Biochemist: The target is 6,7-dimethyl-8-ribityllumazine synthase: MAKLGFVVSEFNRDITYQMELLGREHAQFLGADVAAVVYVPGVFDMPIAVKKMLCREDIDAVVTIGCVIQGETAHDEVVVNHAARKLMDLSLECNKPVTLGITGPKMSRADAQKRVDYSKRAVEAAVKLLQRLGGD

The starting design is an 88-residue minibinder: MTEEEKEELYLSFQEKFVEEFKKRYEESGGKESIAGSMQKTLDRFLDSVEDFLEDNPDLSDEDKEEITDELTRKVNRKIFEAKDELEQ

Structure prediction before any mutation:
Amino acid sequence: MAKLGFVVSEFNRDITYQMELLGREHAQFLGADVAAVVYVPGVFDMPIAVKKMLCREDIDAVVTIGCVIQGETAHDEVVVNHAARKLMDLSLECNKPVTLGITGPKMSRADAQKRVDYSKRAVEAAVKLLQRLGGD
Amino acid sequence: MTEEEKEELYLSFQEKFVEEFKKRYEESGGKESIAGSMQKTLDRFLDSVEDFLEDNPDLSDEDKEEITDELTRKVNRKIFEAKDELEQ
Repeated sequence: MAKLGFVVSEFNRDITYQMELLGREHAQFLGADVAAVVYVPGVFDMPIAVKKMLCREDIDAVVTIGCVIQGETAHDEVVVNHAARKLMDLSLECNKPVTLGITGPKMSRADAQKRVDYSKRAVEAAVKLLQRLGGD
Repeated sequence: MTEEEKEELYLSFQEKFVEEFKKRYEESGGKESIAGSMQKTLDRFLDSVEDFLEDNPDLSDEDKEEITDELTRKVNRKIFEAKDELEQ
């Protein structure tokens, strides 16, 4: 049974609570266990939480869940891109999947609301990676 | 649009979609999860926001954006509270 850790951003919580619920339900449907959930203030705060979670022996993969609504500054986009890059680095360093259930940046709130199922896709990707790459 | 009109709109949408969410879940007879009923209700909510904006083309872009954001936040919060009640 795959054991997943969720790292959930509290920024735009009106969206991310839905994403978390859908992700948890999809994990249950796939026969995976959500063994831990950690909440962080925003997407750029995910790397430290993900690193800590990947170090746990009882966590096989981490699913990140977040929502970034479009702003006018490129700074938010740059920060989100750097966070995602670091998450990929952590996945490779710890030899465990880290998947992205993050809407945005370039989205309105209405666009993000339409895409709350990104969490399901991230959960499914984590489970599939464990099945296809695991057992070595 | 006056602040009083906005507040009446927000309360109206909150009441309508909380009731639709509860009704959809209850009428599913256990065939639809709470999360599924929530997602379908919120899809219909977005359609209703689009309809409202189309019916009120004279609203400024600033008002349209504010109304959409406030409706989404307030309805999402009420749906979350209703979800907690249904799970008890």

How does it sit?

Structural biologist: Its second and third helices lie against a helical patch of the target. Binder M38, Q39, F80 and K83 cover target Y17, Q18, L21 and L22, while binder N76 hydrogen-bonds to target D14, Q18 and Q113. Binder L46 and T72 rest on the target stretch from R109 to K114, flanked by salt bridges from binder D69 and E50. All these structures, and every verdict on binding, come from computation rather than experiment.

Biochemist: The first step is A to L at position 35 of the binder, where alanine grazes target L22 and E25. What happens?

Structural biologist: The result is a better predicted binder and becomes the best design so far. Leucine packs against target Q18, L21 and L22, probably burying a greasy patch that alanine hardly reaches.

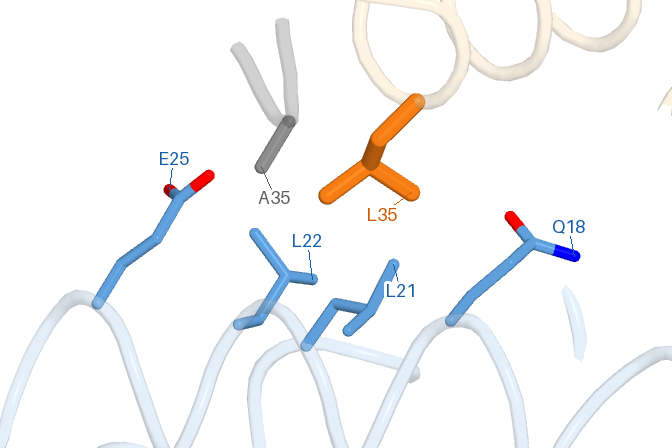
A to L at position 35, with the old side chain gray, the new one orange, and target Q18, L21, L22 and E25 blue. Each close-up shows one of several predicted models, with close polar atoms joined by dashes; some don't hold up in repeat predictions, and the text doesn't count them.

Biochemist: On that background, what about K to Y at position 83? The lysine lies against target Y17.

Structural biologist: That makes a better predicted binder, so it stays. Tyrosine touches both target Y17 and L21, and its ring plausibly covers them more fully than a flexible lysine.

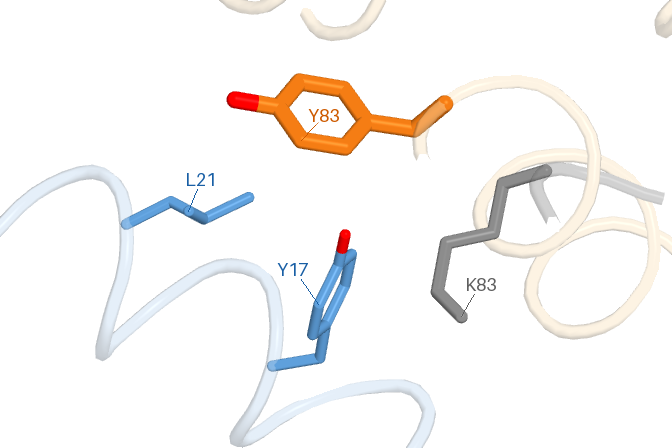
K to Y at position 83, beside target Y17 and L21.

Biochemist: Binder Q39 now hydrogen-bonds to target Q18 and leans on L22. How does Q to M at position 39 fare?

Structural biologist: It is a poorer predicted binder than the best design so far and is dropped. Methionine keeps the L22 contact but loses the hydrogen bond, which may account for the difference.

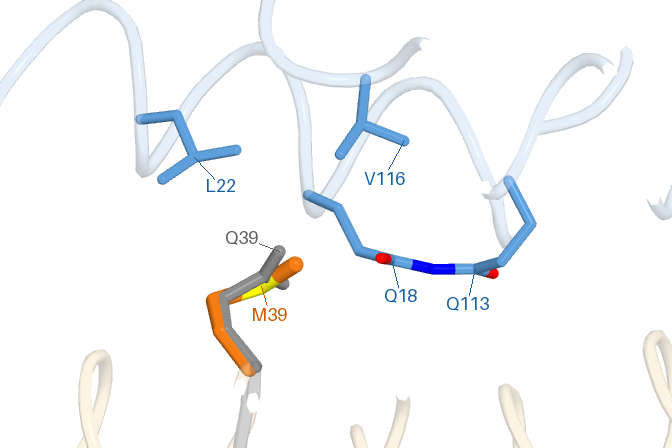
Q to M at position 39, with target Q18, L22, Q113 and V116.

Biochemist: And S to K at position 33, a loop residue that just brushes target E25?

Structural biologist: A far poorer predicted binder results, so serine remains. Lysine forms a salt bridge with E25, which looks attractive; the contacts don't explain the loss.

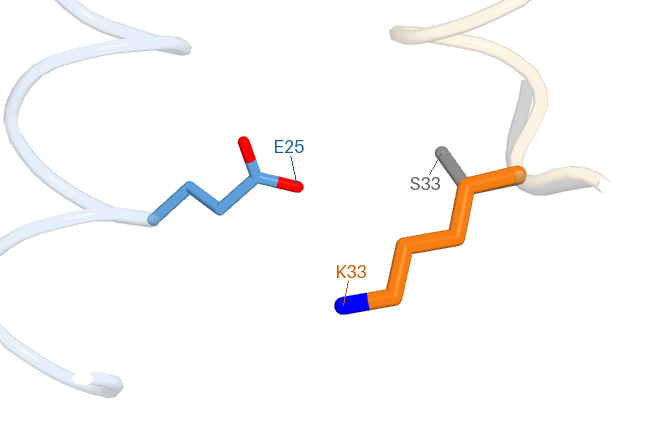
S to K at position 33, near target E25.

Biochemist: Binder D84 hydrogen-bonds to target Y17. What comes of D to K at position 84?

Structural biologist: This is a better predicted binder, and the substitution is carried forward. Lysine makes no lasting target contact here, so the cause is unclear. Perhaps reducing the binder's negative charge helps.

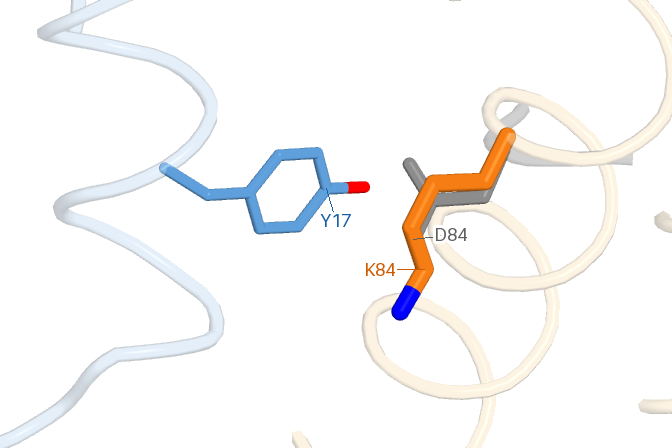
D to K at position 84, beside target Y17.

Biochemist: What about R to F at position 77, where arginine scarcely reaches target D14?

Structural biologist: Predicted binding is about the same, and arginine stays. Phenylalanine settles against target R13 and D14, while binder Q39 loses its hydrogen bond to target Q18. Those changes may cancel, or neither may matter much.

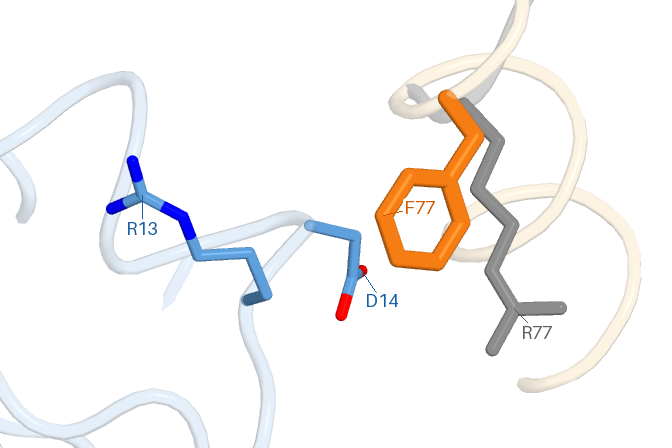
R to F at position 77, with target R13 and D14.

Biochemist: Binder T72 rests on target R109. What does T to W at position 72 do?

Structural biologist: It gives a far poorer predicted binder and is discarded. Tryptophan reaches target R109, A110 and Q113, but binder D69 loses its salt bridge to R109, and binder Q39 its hydrogen bond. The bulky ring seems to gain contacts at the expense of others.

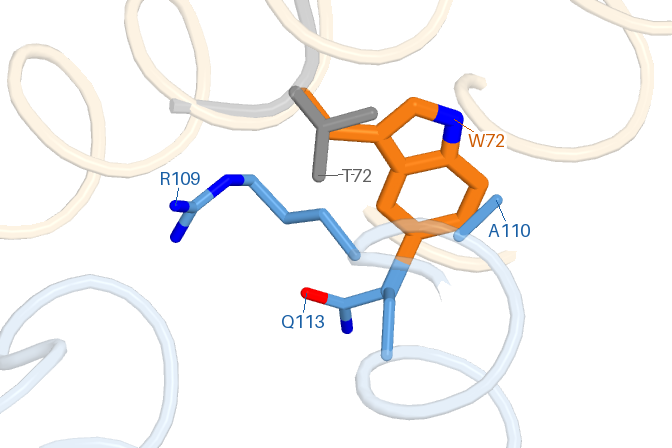
T to W at position 72, with target R109, A110 and Q113.

Biochemist: And E to Y at position 50, where glutamate forms a salt bridge with target K114?

Structural biologist: The two are comparable predicted binders, so glutamate is retained. Tyrosine lies along K114 and hydrogen-bonds to it, apparently a fair exchange for the charge pair.

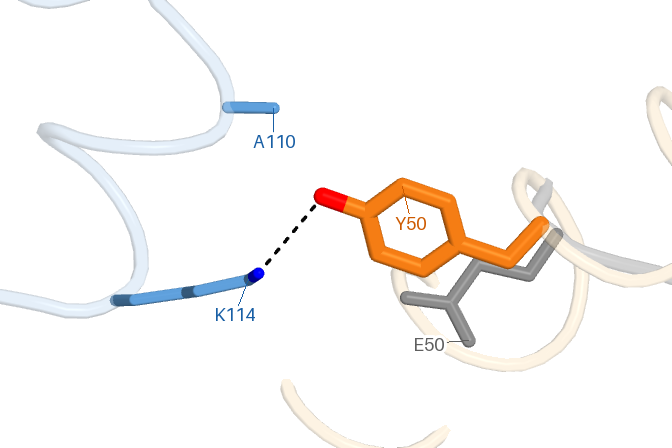
E to Y at position 50, near target A110 and K114.

Biochemist: Binder L46 nestles against target Q113 and K114. How does L to N at position 46 turn out?

Structural biologist: That design is a far poorer predicted binder, and leucine stays. Asparagine only skims Q113. Although both target residues have polar tips, their carbon stems probably suit a hydrophobic partner.

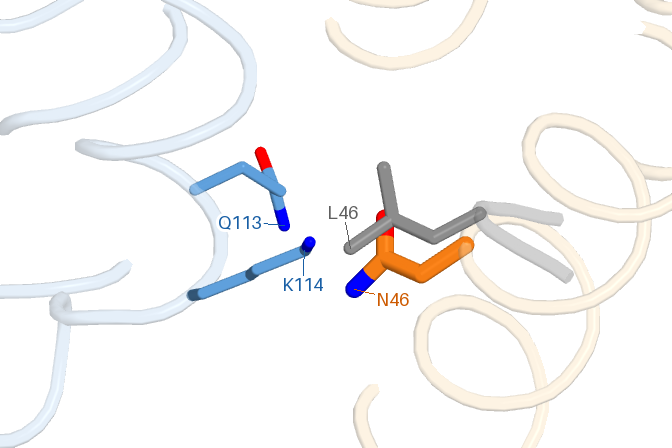
L to N at position 46, beside target Q113 and K114.

Biochemist: What of T to Y at position 72, replacing the threonine that touches target R109?

Structural biologist: It yields a poorer predicted binder and isn't kept. Tyrosine contacts target R109 and A110, but hydrogen bonds from binder Q39 to target Q18 and from the binder's F80 backbone to target Y17 disappear. As with tryptophan, a large ring here may shift how the helices sit.

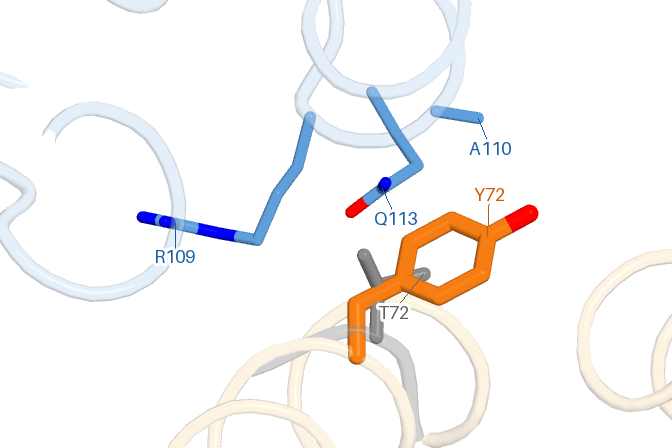
T to Y at position 72, with target R109, A110 and Q113.

Biochemist: And R to Y at position 77, starting from arginine's faint contact with target D14?

Structural biologist: There is no clear change in predicted binding, so the best design so far stands. Tyrosine meets target R13 and D14 and hydrogen-bonds to the D14 backbone. As with phenylalanine, extra contact here seems to count for little.

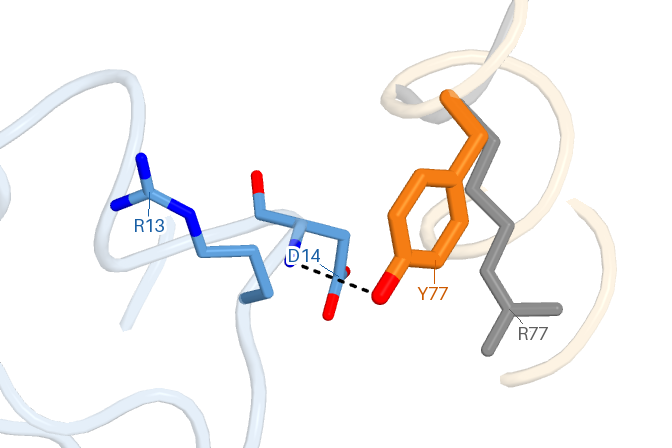
R to Y at position 77, beside target R13 and D14.

Biochemist: Binder N76 touches target D14, hydrogen-bonds to Q18 and Q113, and bonds through its backbone to Y17. What follows from N to W at position 76?

Structural biologist: The variant is a far poorer predicted binder and is set aside. It can't be placed reliably on the target, so its contacts are unknown. Tryptophan is probably too large for this site and unable to reproduce the amide's hydrogen bonds.

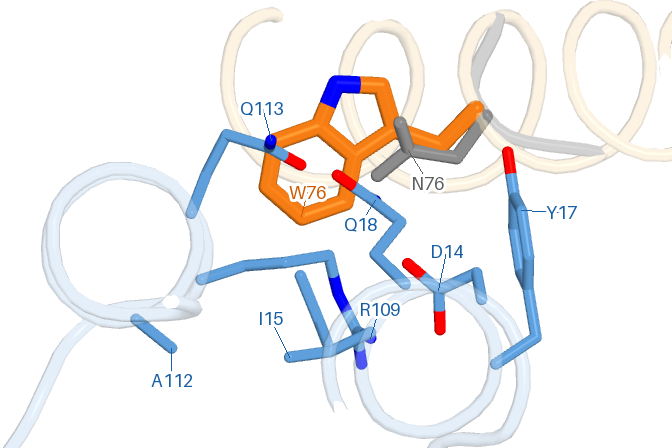
N to W at position 76, laid onto the earlier design's pose, among target residues including D14, Y17, Q18 and Q113.

Biochemist: How about M to F at position 38, where methionine sits against target Y17?

Structural biologist: Methionine stays, because phenylalanine makes a far poorer predicted binder. No dependable binding arrangement emerges. A rigid ring might not fit where a flexible chain does.

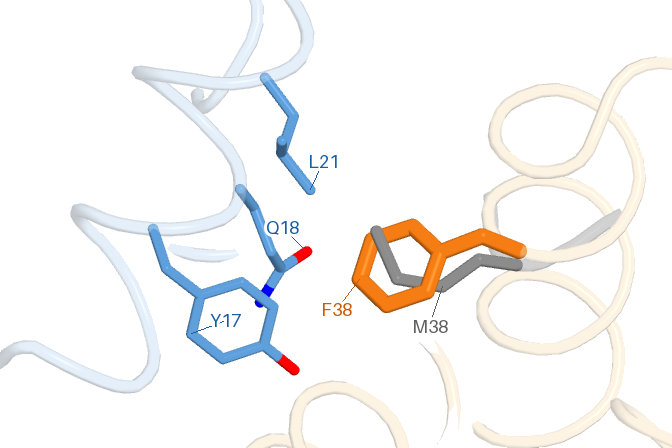
M to F at position 38, with target Y17, Q18 and L21.

Biochemist: Binder L35 currently covers target L21, L22 and E25. What happens with L to F at position 35?

Structural biologist: This step produces a far poorer predicted binder, leaving leucine in place. Phenylalanine touches the same residues, but binder Q39 loses its hold on target Q18 and L22, and binder F80 its backbone bond to target Y17. Alanine seems too small here, and phenylalanine too bulky.

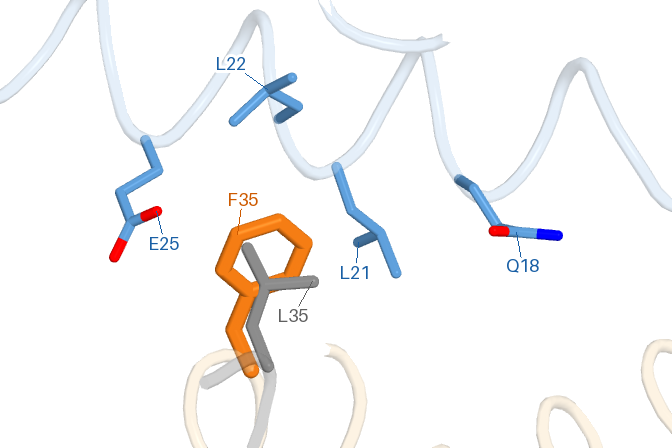
L to F at position 35, with target Q18, L21, L22 and E25.

Biochemist: And F to I at position 80? The phenylalanine presses against target Y17 as well as making that backbone bond.

Structural biologist: Isoleucine gives a better predicted binder, now the best design so far. It contacts target D14 and Y17, and binder K84 comes to rest on Y17, though binder M38 and N76 lose contacts with that ring. The smaller side chain may let the helix settle more comfortably.

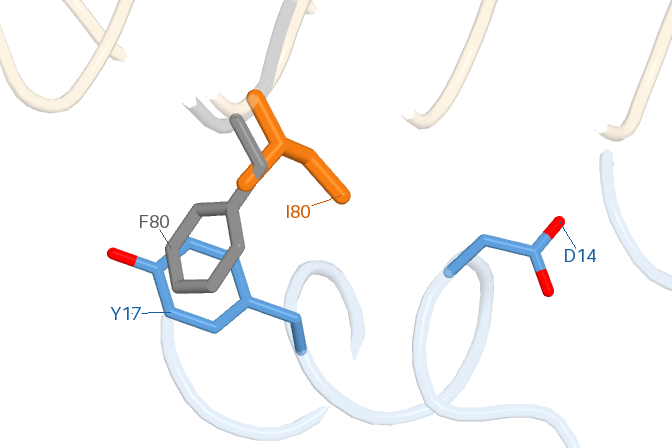
F to I at position 80, beside target D14 and Y17.

Biochemist: Binder L42 is only just in touch with target Q18 and Q113. What about L to R at position 42?

Structural biologist: It is a poorer predicted binder and isn't adopted. Arginine makes closer contact with Q113 but gains no salt bridge, so it may bring an unpaired charge into the interface.

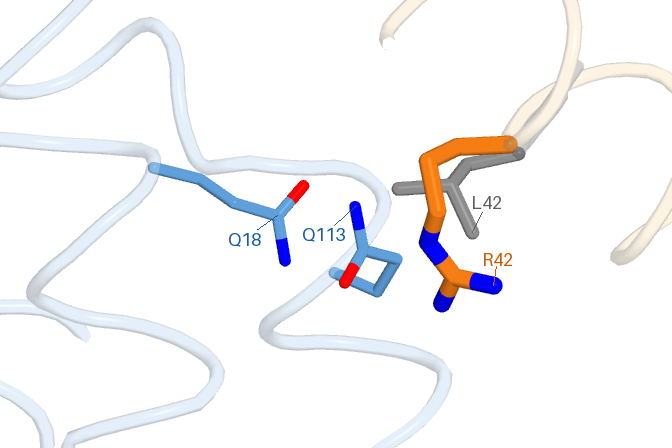
L to R at position 42, near target Q18 and Q113.

Biochemist: What does R to S at position 77 do, given arginine's glancing contact with target D14?

Structural biologist: Predicted binding holds roughly level, and arginine remains. Serine also just grazes D14. Together with the aromatic variants, this suggests a tolerant position at the rim.

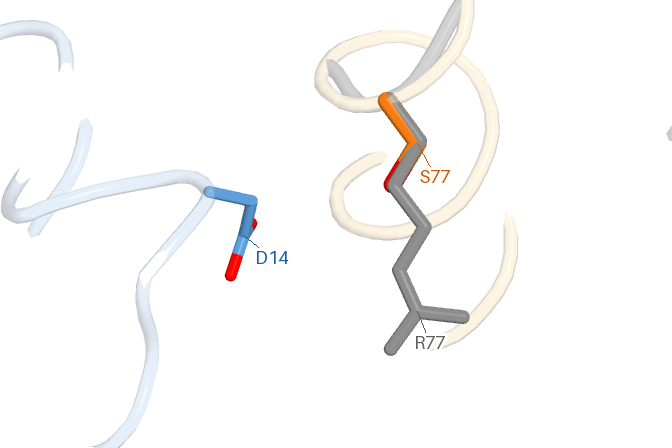
R to S at position 77, near target D14.

Biochemist: And R to M at position 73, where the binder's arginine lies against target R109?

Structural biologist: It is about as good a predicted binder, so the substitution isn't taken up. Methionine keeps the R109 contact, suggesting that the neighbouring positive charges cost little.

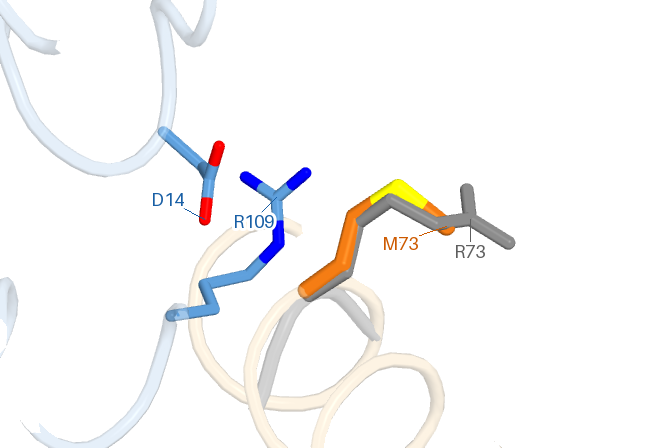
R to M at position 73, with target D14 and R109.

Biochemist: Which design comes out best overall?

Structural biologist: The one combining A to L at position 35, K to Y at position 83, D to K at position 84 and F to I at position 80. It is a far better predicted binder than the start, with a confidently modelled interface.

Its sequence is: MTEEEKEELYLSFQEKFVEEFKKRYEESGGKESILGSMQKTLDRFLDSVEDFLEDNPDLSDEDKEEITDELTRKVNRKIIEAYKELEQ

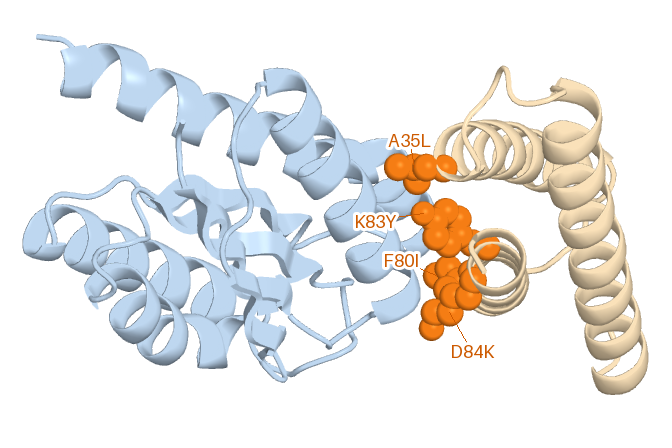
The final complex, with the target pale blue, the binder pale orange, and side chains that differ from the start as orange spheres.

Biochemist: So what does this target want from a binder?

Structural biologist: The predictions favor well-fitted, largely hydrophobic cover over target Y17, L21 and L22, from leucine at binder position 35, isoleucine at 80 and tyrosine at 83, with lysine preferred to aspartate at 84. They also favor keeping the binder's amides, Q39 for target Q18 and N76 for target D14, Q18 and Q113. Along target R109 to K114, the best design keeps a hydrophobic L46, a small T72 and the salt bridge from D69.

Binder positions 50, 73 and 77 tolerate the substitutions tried without clear gain. The predictions argue against the aromatic replacements tried at 35, 38, 72 and 76, and against lysine at 33, methionine at 39, arginine at 42 and asparagine at 46. Fitting the available space appears to matter more than adding contacts.